Researcher: The target is a response regulator transcription factor from Sphingobacterium.

Target sequence: MEKVNIAIISNVRKLRCAYRILFDQDAQSPARIVLEGPSIETFGGKIDSLGKIDFLFLDYRLVLNNTALFFSLLNDYFPRTPIFLIVDKQHFKEAQRCTNYIKAFLSTDLHPAQLFSSIRETAKCHSYF

Starting minibinder: SLEAALSEFIWAFVKLLLRLAENDEDDDDEDEDEDAKESRRNTGMFFRLKARFTPVYNAIMGQ

This is the structural model for those sequences.
Amino acid sequence: MEKVNIAIISNVRKLRCAYRILFDQDAQSPARIVLEGPSIETFGGKIDSLGKIDFLFLDYRLVLNNTALFFSLLNDYFPRTPIFLIVDKQHFKEAQRCTNYIKAFLSTDLHPAQLFSSIRETAKCHSYF
Amino acid sequence: SLEAALSEFIWAFVKLLLRLAENDEDDDDEDEDEDAKESRRNTGMFFRLKARFTPVYNAIMGQ
Repeated sequence: MEKVNIAIISNVRKLRCAYRILFDQDAQSPARIVLEGPSIETFGGKIDSLGKIDFLFLDYRLVLNNTALFFSLLNDYFPRTPIFLIVDKQHFKEAQRCTNYIKAFLSTDLHPAQLFSSIRETAKCHSYF
Repeated sequence: SLEAALSEFIWAFVKLLLRLAENDEDDDDEDEDEDAKESRRNTGMFFRLKARFTPVYNAIMGQ
């Protein structure tokens, strides 16, 4: 199966590093990170050079203060791109305001087999949205 | 199998990084040099541990 391309936006470097290691090093990974950075503005000049982005991994911290505005801006950069919102268990309730803007929540406790399965299923069904 | 064991090792390390990221203790560090040092440190530790993992697994399971 051809790997899907993921962009990850998070102002927390450990979080970006963790997912980069996971997708780069696990032989079962269905995905690769082709774009990563601390904010949407980081990507302004890079998107064209890196090709198609299939999924967006977004840190919940970035959208809490100006949720509707942030998702509107994000849609301008990544139209019709499924968004997985990365959130830890302790902040899951707080992140619920984002439910209508995203494809799914991505728990930081999610085991890689389940994460990889979710990516594969979403890739198969992407054209149905 | 070795592939499955490697996946669990990778997840254990990734889970540690994600837990540290939850605490966000000064992870909003605006010093790019400090961020770069942290990234290299975490990645370097991962590869050092990975390099030890495969020979140990093979020694135990290859008997």

All structures and binding effects here are computed predictions, not measurements.

The first mutant combines I10T and D27E. Binder I10, in helix 1, rests against target L22, Q25 and D26, and D27, in the loop, touches target V12. What happens?

Modeller: Predicted binding is much weaker, so the starting design stays. No reliable bound arrangement emerges, leaving no contacts to show which substitution is responsible.

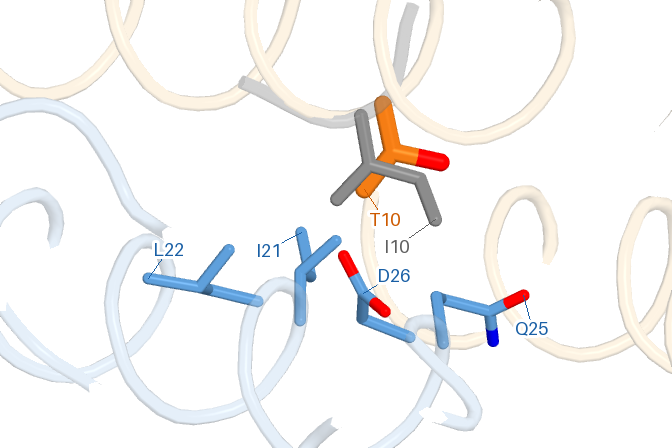
I10T beside target L22, Q25 and D26, with the old side chain gray, the new one orange and target residues blue. Throughout, dashed lines are the polar contacts of just the one model drawn; the text counts only contacts that most of the models share.

Researcher: What if D27E comes with N42L instead? Binder N42, in helix 2, only grazes target K14 and C17.

Modeller: That gives a predicted gain, and both are kept. E27 forms salt bridges with target R13 and K14, while L42 settles against K14 and C17, though binder S7 loses its hydrogen bond to target D26. The longer acid and added nonpolar contact may both help.

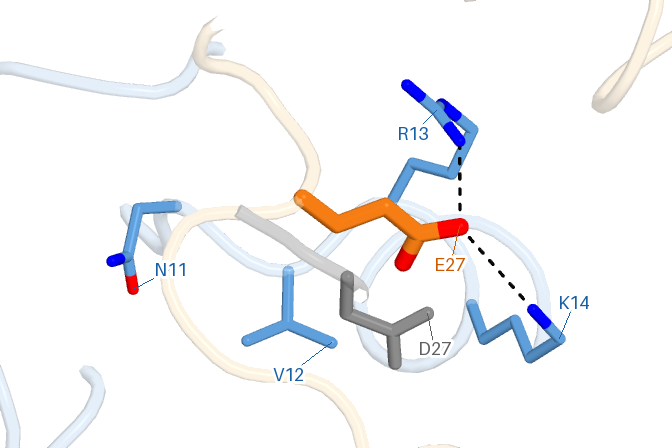
D27E beside target V12, R13 and K14.

Researcher: On that background, what about I10A and F46L? I10 meets target L22, Q25 and D26, and F46, in helix 2, covers target I21 and Q25.

Modeller: Predicted binding is weaker, and neither is kept. A10 has no lasting contact, L46 only brushes its partners, and binder F13 leaves target I21. Shrinking both side chains probably loosens the packing against this target helix.

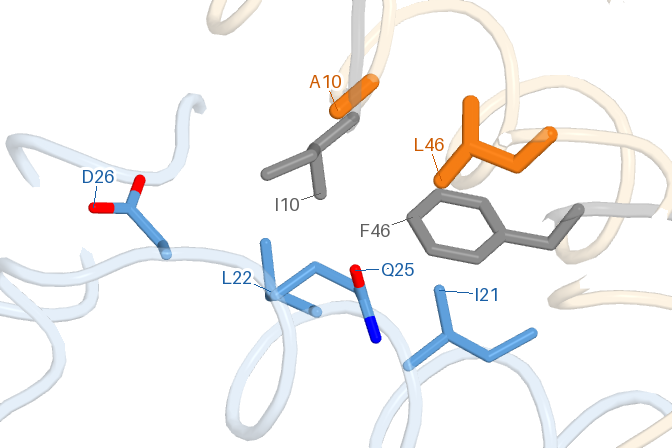
F46L and I10A with target I21, L22, Q25 and D26.

Researcher: And A21S with D28N? A21 in helix 1 sits against target K14 and L15, and D28 in the loop against target N11.

Modeller: Predicted binding is about level, so the best design so far stands. S21 keeps both contacts, and its backbone hydrogen-bonds to target R61. N28 skims target P38, and binder E27 loses its bridge to target R13. Serine seems small enough to fit.

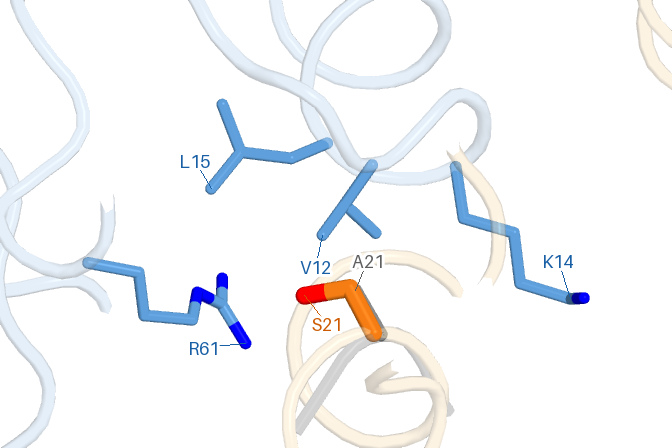
A21S among target K14, L15 and R61.

Researcher: L49R and T54I both alter helix 2, where neither old residue consistently touches the target. How do they fare?

Modeller: Predicted binding is stronger, and both carry forward. Neither new side chain makes steady contact either. Binder S7 regains its hydrogen bond to target D26, while binder E38 loses its salt bridge to target K14. The contacts don't readily explain the gain, which may come through the binder's own fold.

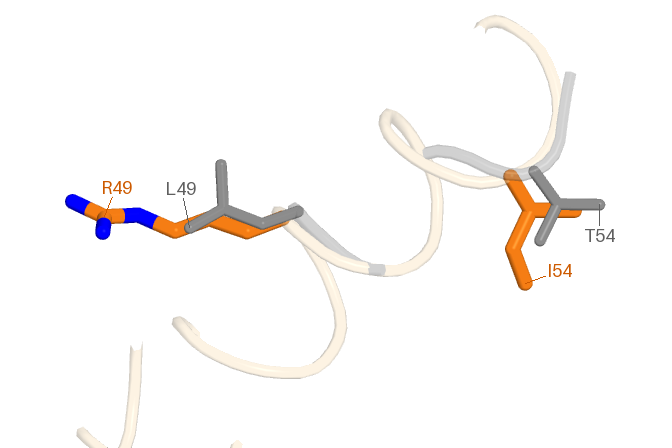
L49R and T54I, with no target residue near enough to draw.

Researcher: Next come L17F and E30Q. L17 in helix 1 lies on target C17 and A18, and E30 in the loop has no regular partner.

Modeller: There is little predicted change, and the pair is set aside. F17 touches the same two residues, suggesting that this spot accepts a larger hydrophobic group without obvious benefit.

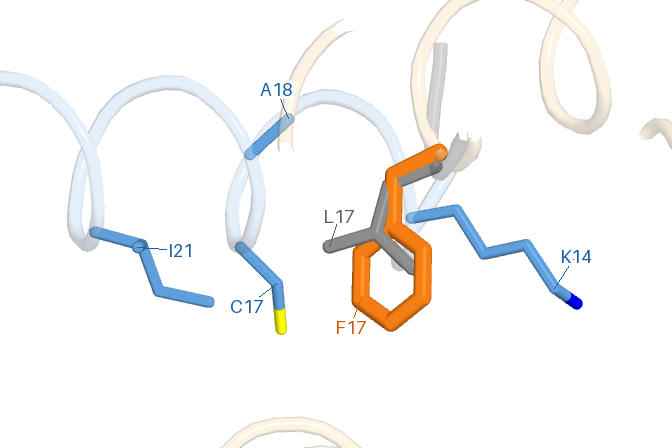
L17F beside target C17 and A18.

Researcher: What of E25Q and L42F? Loop residue E25 touches target R61, and L42 touches target K14 and C17.

Modeller: The predicted loss is large, and both are dropped. The binder has no dependable placement, so the cause is uncertain. The ring might crowd the target, or removing a negative charge near R61 might cost attraction.

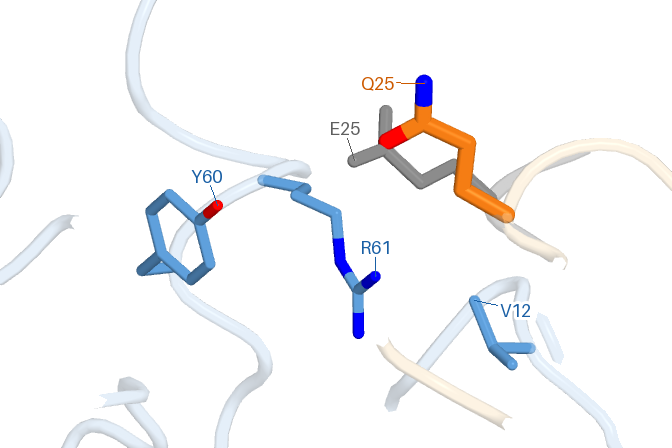
E25Q near target V12, Y60 and R61.

Researcher: Another mutant has I10L, W11Q and F47L. I10 contacts target L22, Q25 and D26, its neighbour W11 spans the target's D109 to P112, and F47 in helix 2 meets target Q25.

Modeller: Binding is predicted to be weaker, so none stays. L10 keeps its partners and adds target I21, but Q11 reaches only P112 and L47 hardly meets Q25. Binder S7 and K50 also lose their hydrogen bonds. Giving up two broad aromatic surfaces is a plausible cause, though no substitution is isolated.

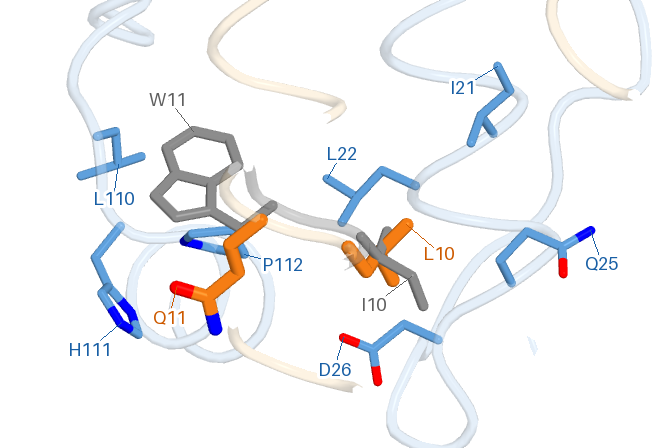
I10L and W11Q with target L22, Q25, D26, H111 and P112.

Researcher: How about V14E, L18M and D24Q? In helix 1, V14 touches target A18 and L22, and L18 touches target L15, A18, Y19 and T108. Loop residue D24 pairs with target K14.

Modeller: They bring a large predicted loss and are discarded. No convincing complex forms in the model. Burying glutamate against a nonpolar patch is likely costly, although the methionine or the removed salt bridge could contribute.

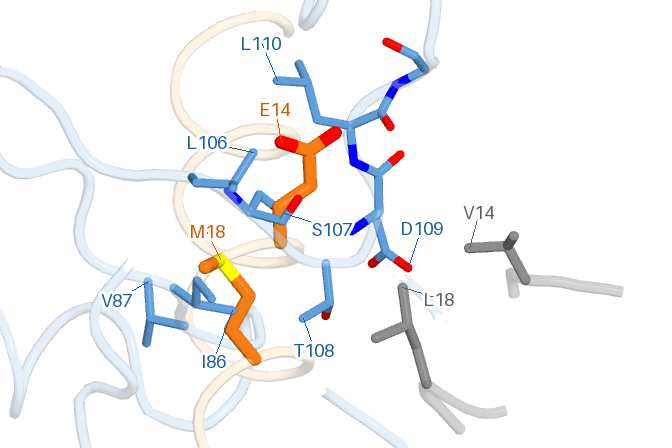
L18M and V14E, with the mutant laid onto the earlier design's pose and target T108, D109 and L110 among the residues drawn.

Researcher: Then E3R, E22S and E38Q? In helix 1, E3 touches target A27 and hydrogen-bonds to Q28, while E22 lies against the like-charged target D88. E38 in helix 2 leans on target R13.

Modeller: Predicted binding is far weaker, and none is adopted. The binder's position is unresolved. Any relief of repulsion at D88 may be outweighed by disturbing the Q28 bond or removing an acid near target R13 and K14.

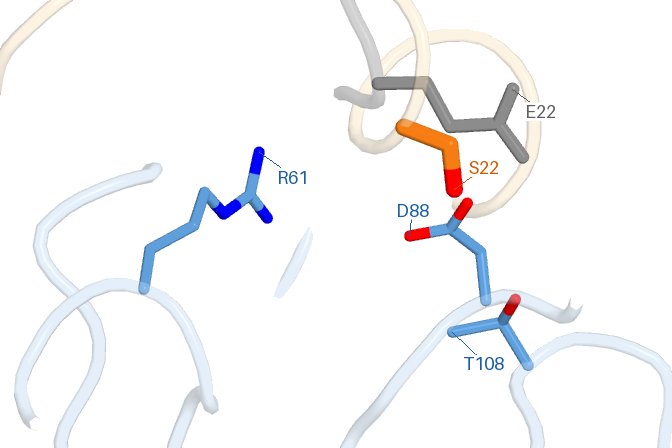
E22S near target R61, D88 and T108.

Researcher: Consider S7R and F46W. S7 in helix 1 hydrogen-bonds to target D26, and F46 rests on target I21 and Q25.

Modeller: This is a predicted loss, so the best design so far is unchanged. R7 makes a salt bridge with D26 and W46 adds a hydrogen bond to Q25, while binder I10 loses touch with D26. The contacts don't explain the result well, but added polar bonds need not repay the cost of displacing water.

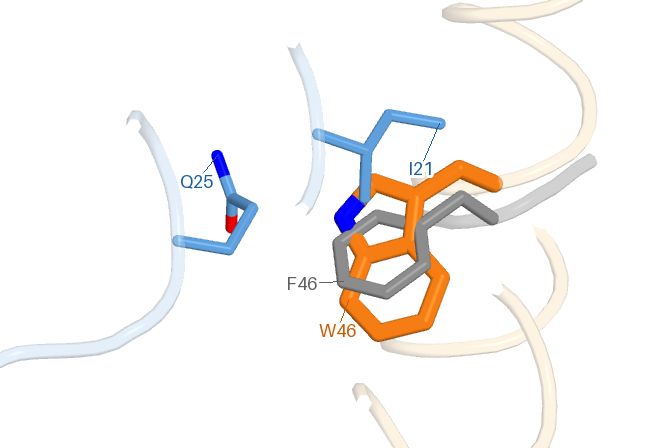
F46W against target I21 and Q25.

Researcher: What about S7P with E38L, changing that same partner of target D26 and the acid beside target R13?

Modeller: Much weaker binding is predicted, and both are rejected. There is no trustworthy bound structure. Proline lacks serine's hydroxyl and may distort helix 1, while leucine removes a charge suited to the basic patch.

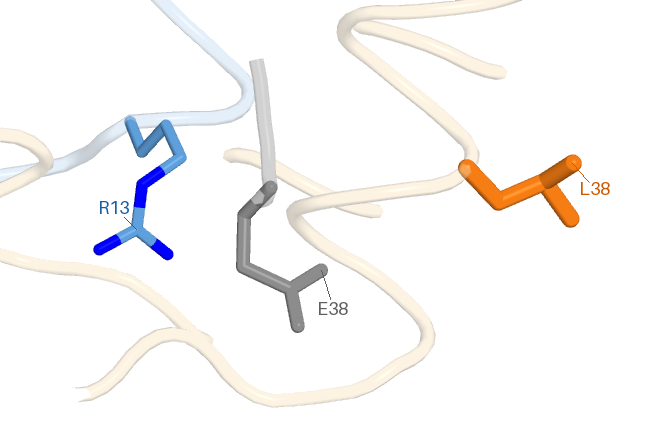
E38L beside target R13, with the mutant laid onto the earlier design's pose.

Researcher: And E3L, E38K and S39D? E3 contacts target A27 and Q28, E38 contacts target R13, and S39 in helix 2 lightly brushes target R13 and C17.

Modeller: The mutant shows a large predicted loss and is left behind. It finds no settled placement. Leucine's side chain cannot hydrogen-bond to Q28, and lysine may repel target R13 and K14, but the three effects can't be separated.

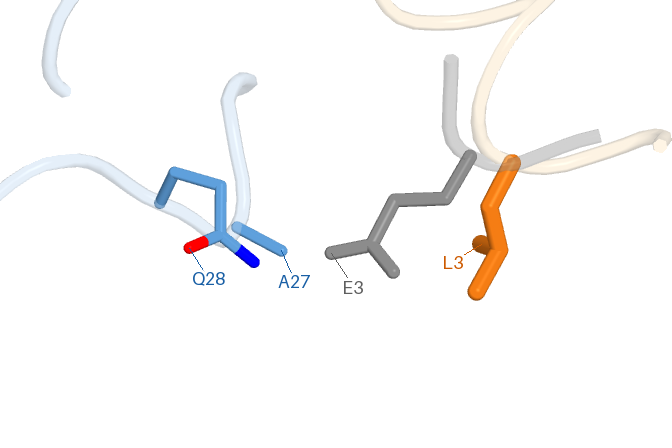
E3L beside target A27 and Q28.

Researcher: Take I10F and E30W. I10 lies on target L22, Q25 and D26, while E30 has no stable contact.

Modeller: Predicted binding is much weaker, so neither carries forward. F10 retains Q25 and D26 but leaves L22, and the hydrogen bonds from binder S7 and K50 disappear. W30 reaches target P38 and T42. The ring may be too bulky at position 10, or the new loop contact may shift the binder.

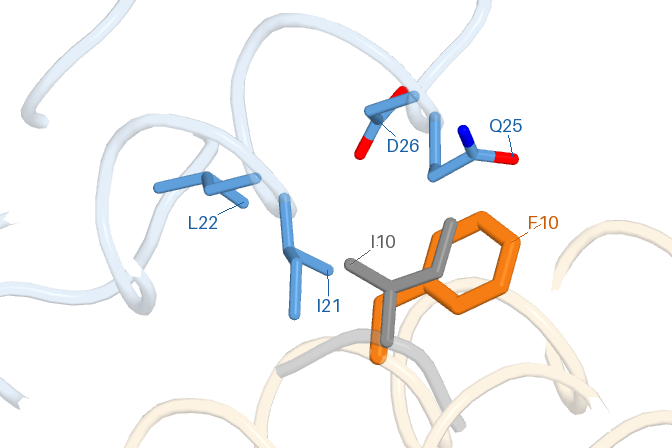
I10F with target I21, L22, Q25 and D26.

Researcher: What do E27Q and F46V do? E27 now touches target V12 and R13, hydrogen-bonding to the R13 backbone, and F46 covers target I21 and Q25.

Modeller: They cause a large predicted loss and aren't kept. Q27 bonds to target N11 instead, and binder D28 also finds new partners. V46 retains both contacts, but binder F47 leaves target Q25 and L42 leaves target K14. A rearranged loop and thinner packing could both matter.

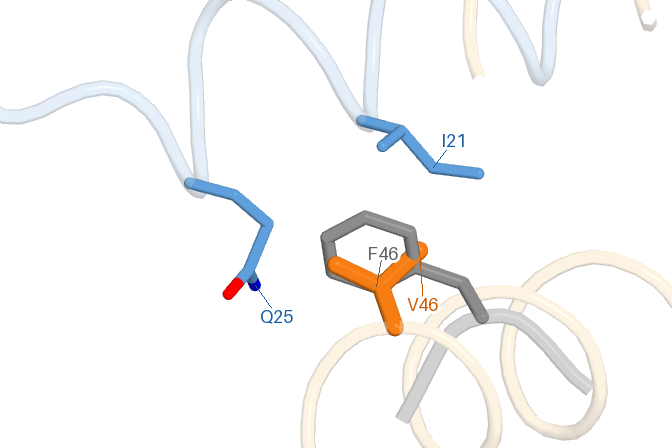
F46V beside target I21 and Q25.

Researcher: How about I10T, L16M and I60A? I10 touches target L22, Q25 and D26. Neither L16 in helix 1 nor I60 in helix 2 has a persistent target contact.

Modeller: Predicted binding is stronger, and all three are kept. T10 touches only L22, while binder V14 regains target I21 and E38 regains its salt bridge to target K14. The binder may seat itself differently. I10T also appears in the first mutant's large predicted loss, so the surrounding sequence seems to matter, and threonine can't take the credit alone.

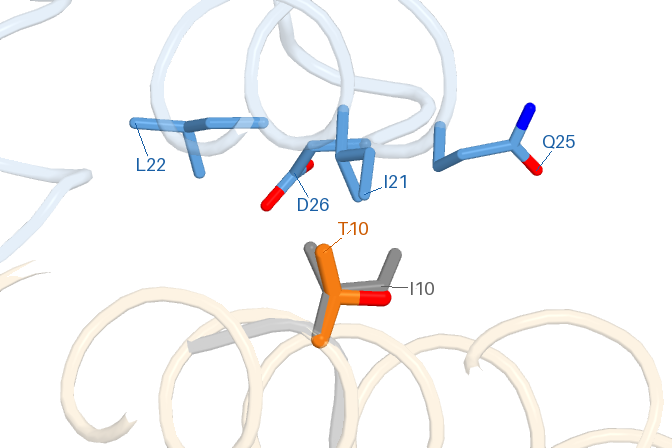
I10T with target I21, L22, Q25 and D26.

Researcher: Which design is best overall?

Modeller: That one, carrying I10T, L16M, D27E, N42L, L49R, T54I and I60A. Its predicted binding is much stronger than the starting design's, and its interface is modelled with confidence.

Final sequence: SLEAALSEFTWAFVKMLLRLAENDEDEDDEDEDEDAKESRRLTGMFFRRKARFIPVYNAAMGQ

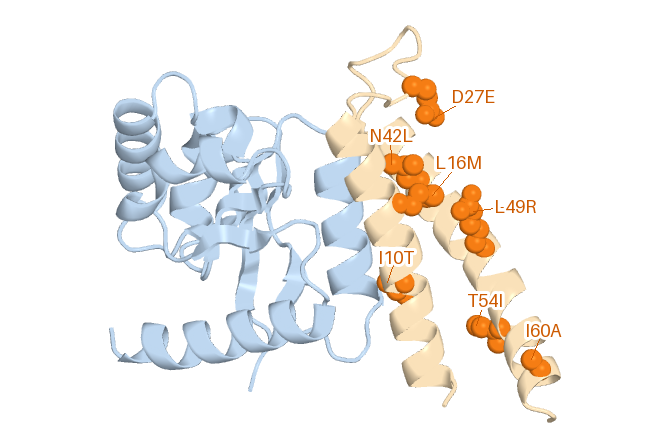
The final complex, with the target pale blue, the binder pale orange and side chains that differ from the start as orange spheres.

Researcher: What does this target want from a binder?

Modeller: The predictions favor a nonpolar face on helix 1, with binder F13, V14, L17, L18 and A21 covering the target helix from K14 to L22. They favor tryptophan at binder 11 against target D109 to P112, phenylalanines at 46 and 47 near target Q25, and leucine at 42 on target C17. Position 10 appears to suit a modest branched side chain, isoleucine or, in some settings, threonine.

Around that core, they favor binder acids such as D28, D35 and E38 facing target R13, K14 and R16, and hydrogen bonds from binder E3, S7 and K50 to target Q28, D26 and Q25, respectively.

They argue against charge at binder 14, proline at 7, rings at 10 or 42, smaller residues at 11, 46 or 47, and removing the acid at 38. Each of these warnings is an inference from mutants with several substitutions.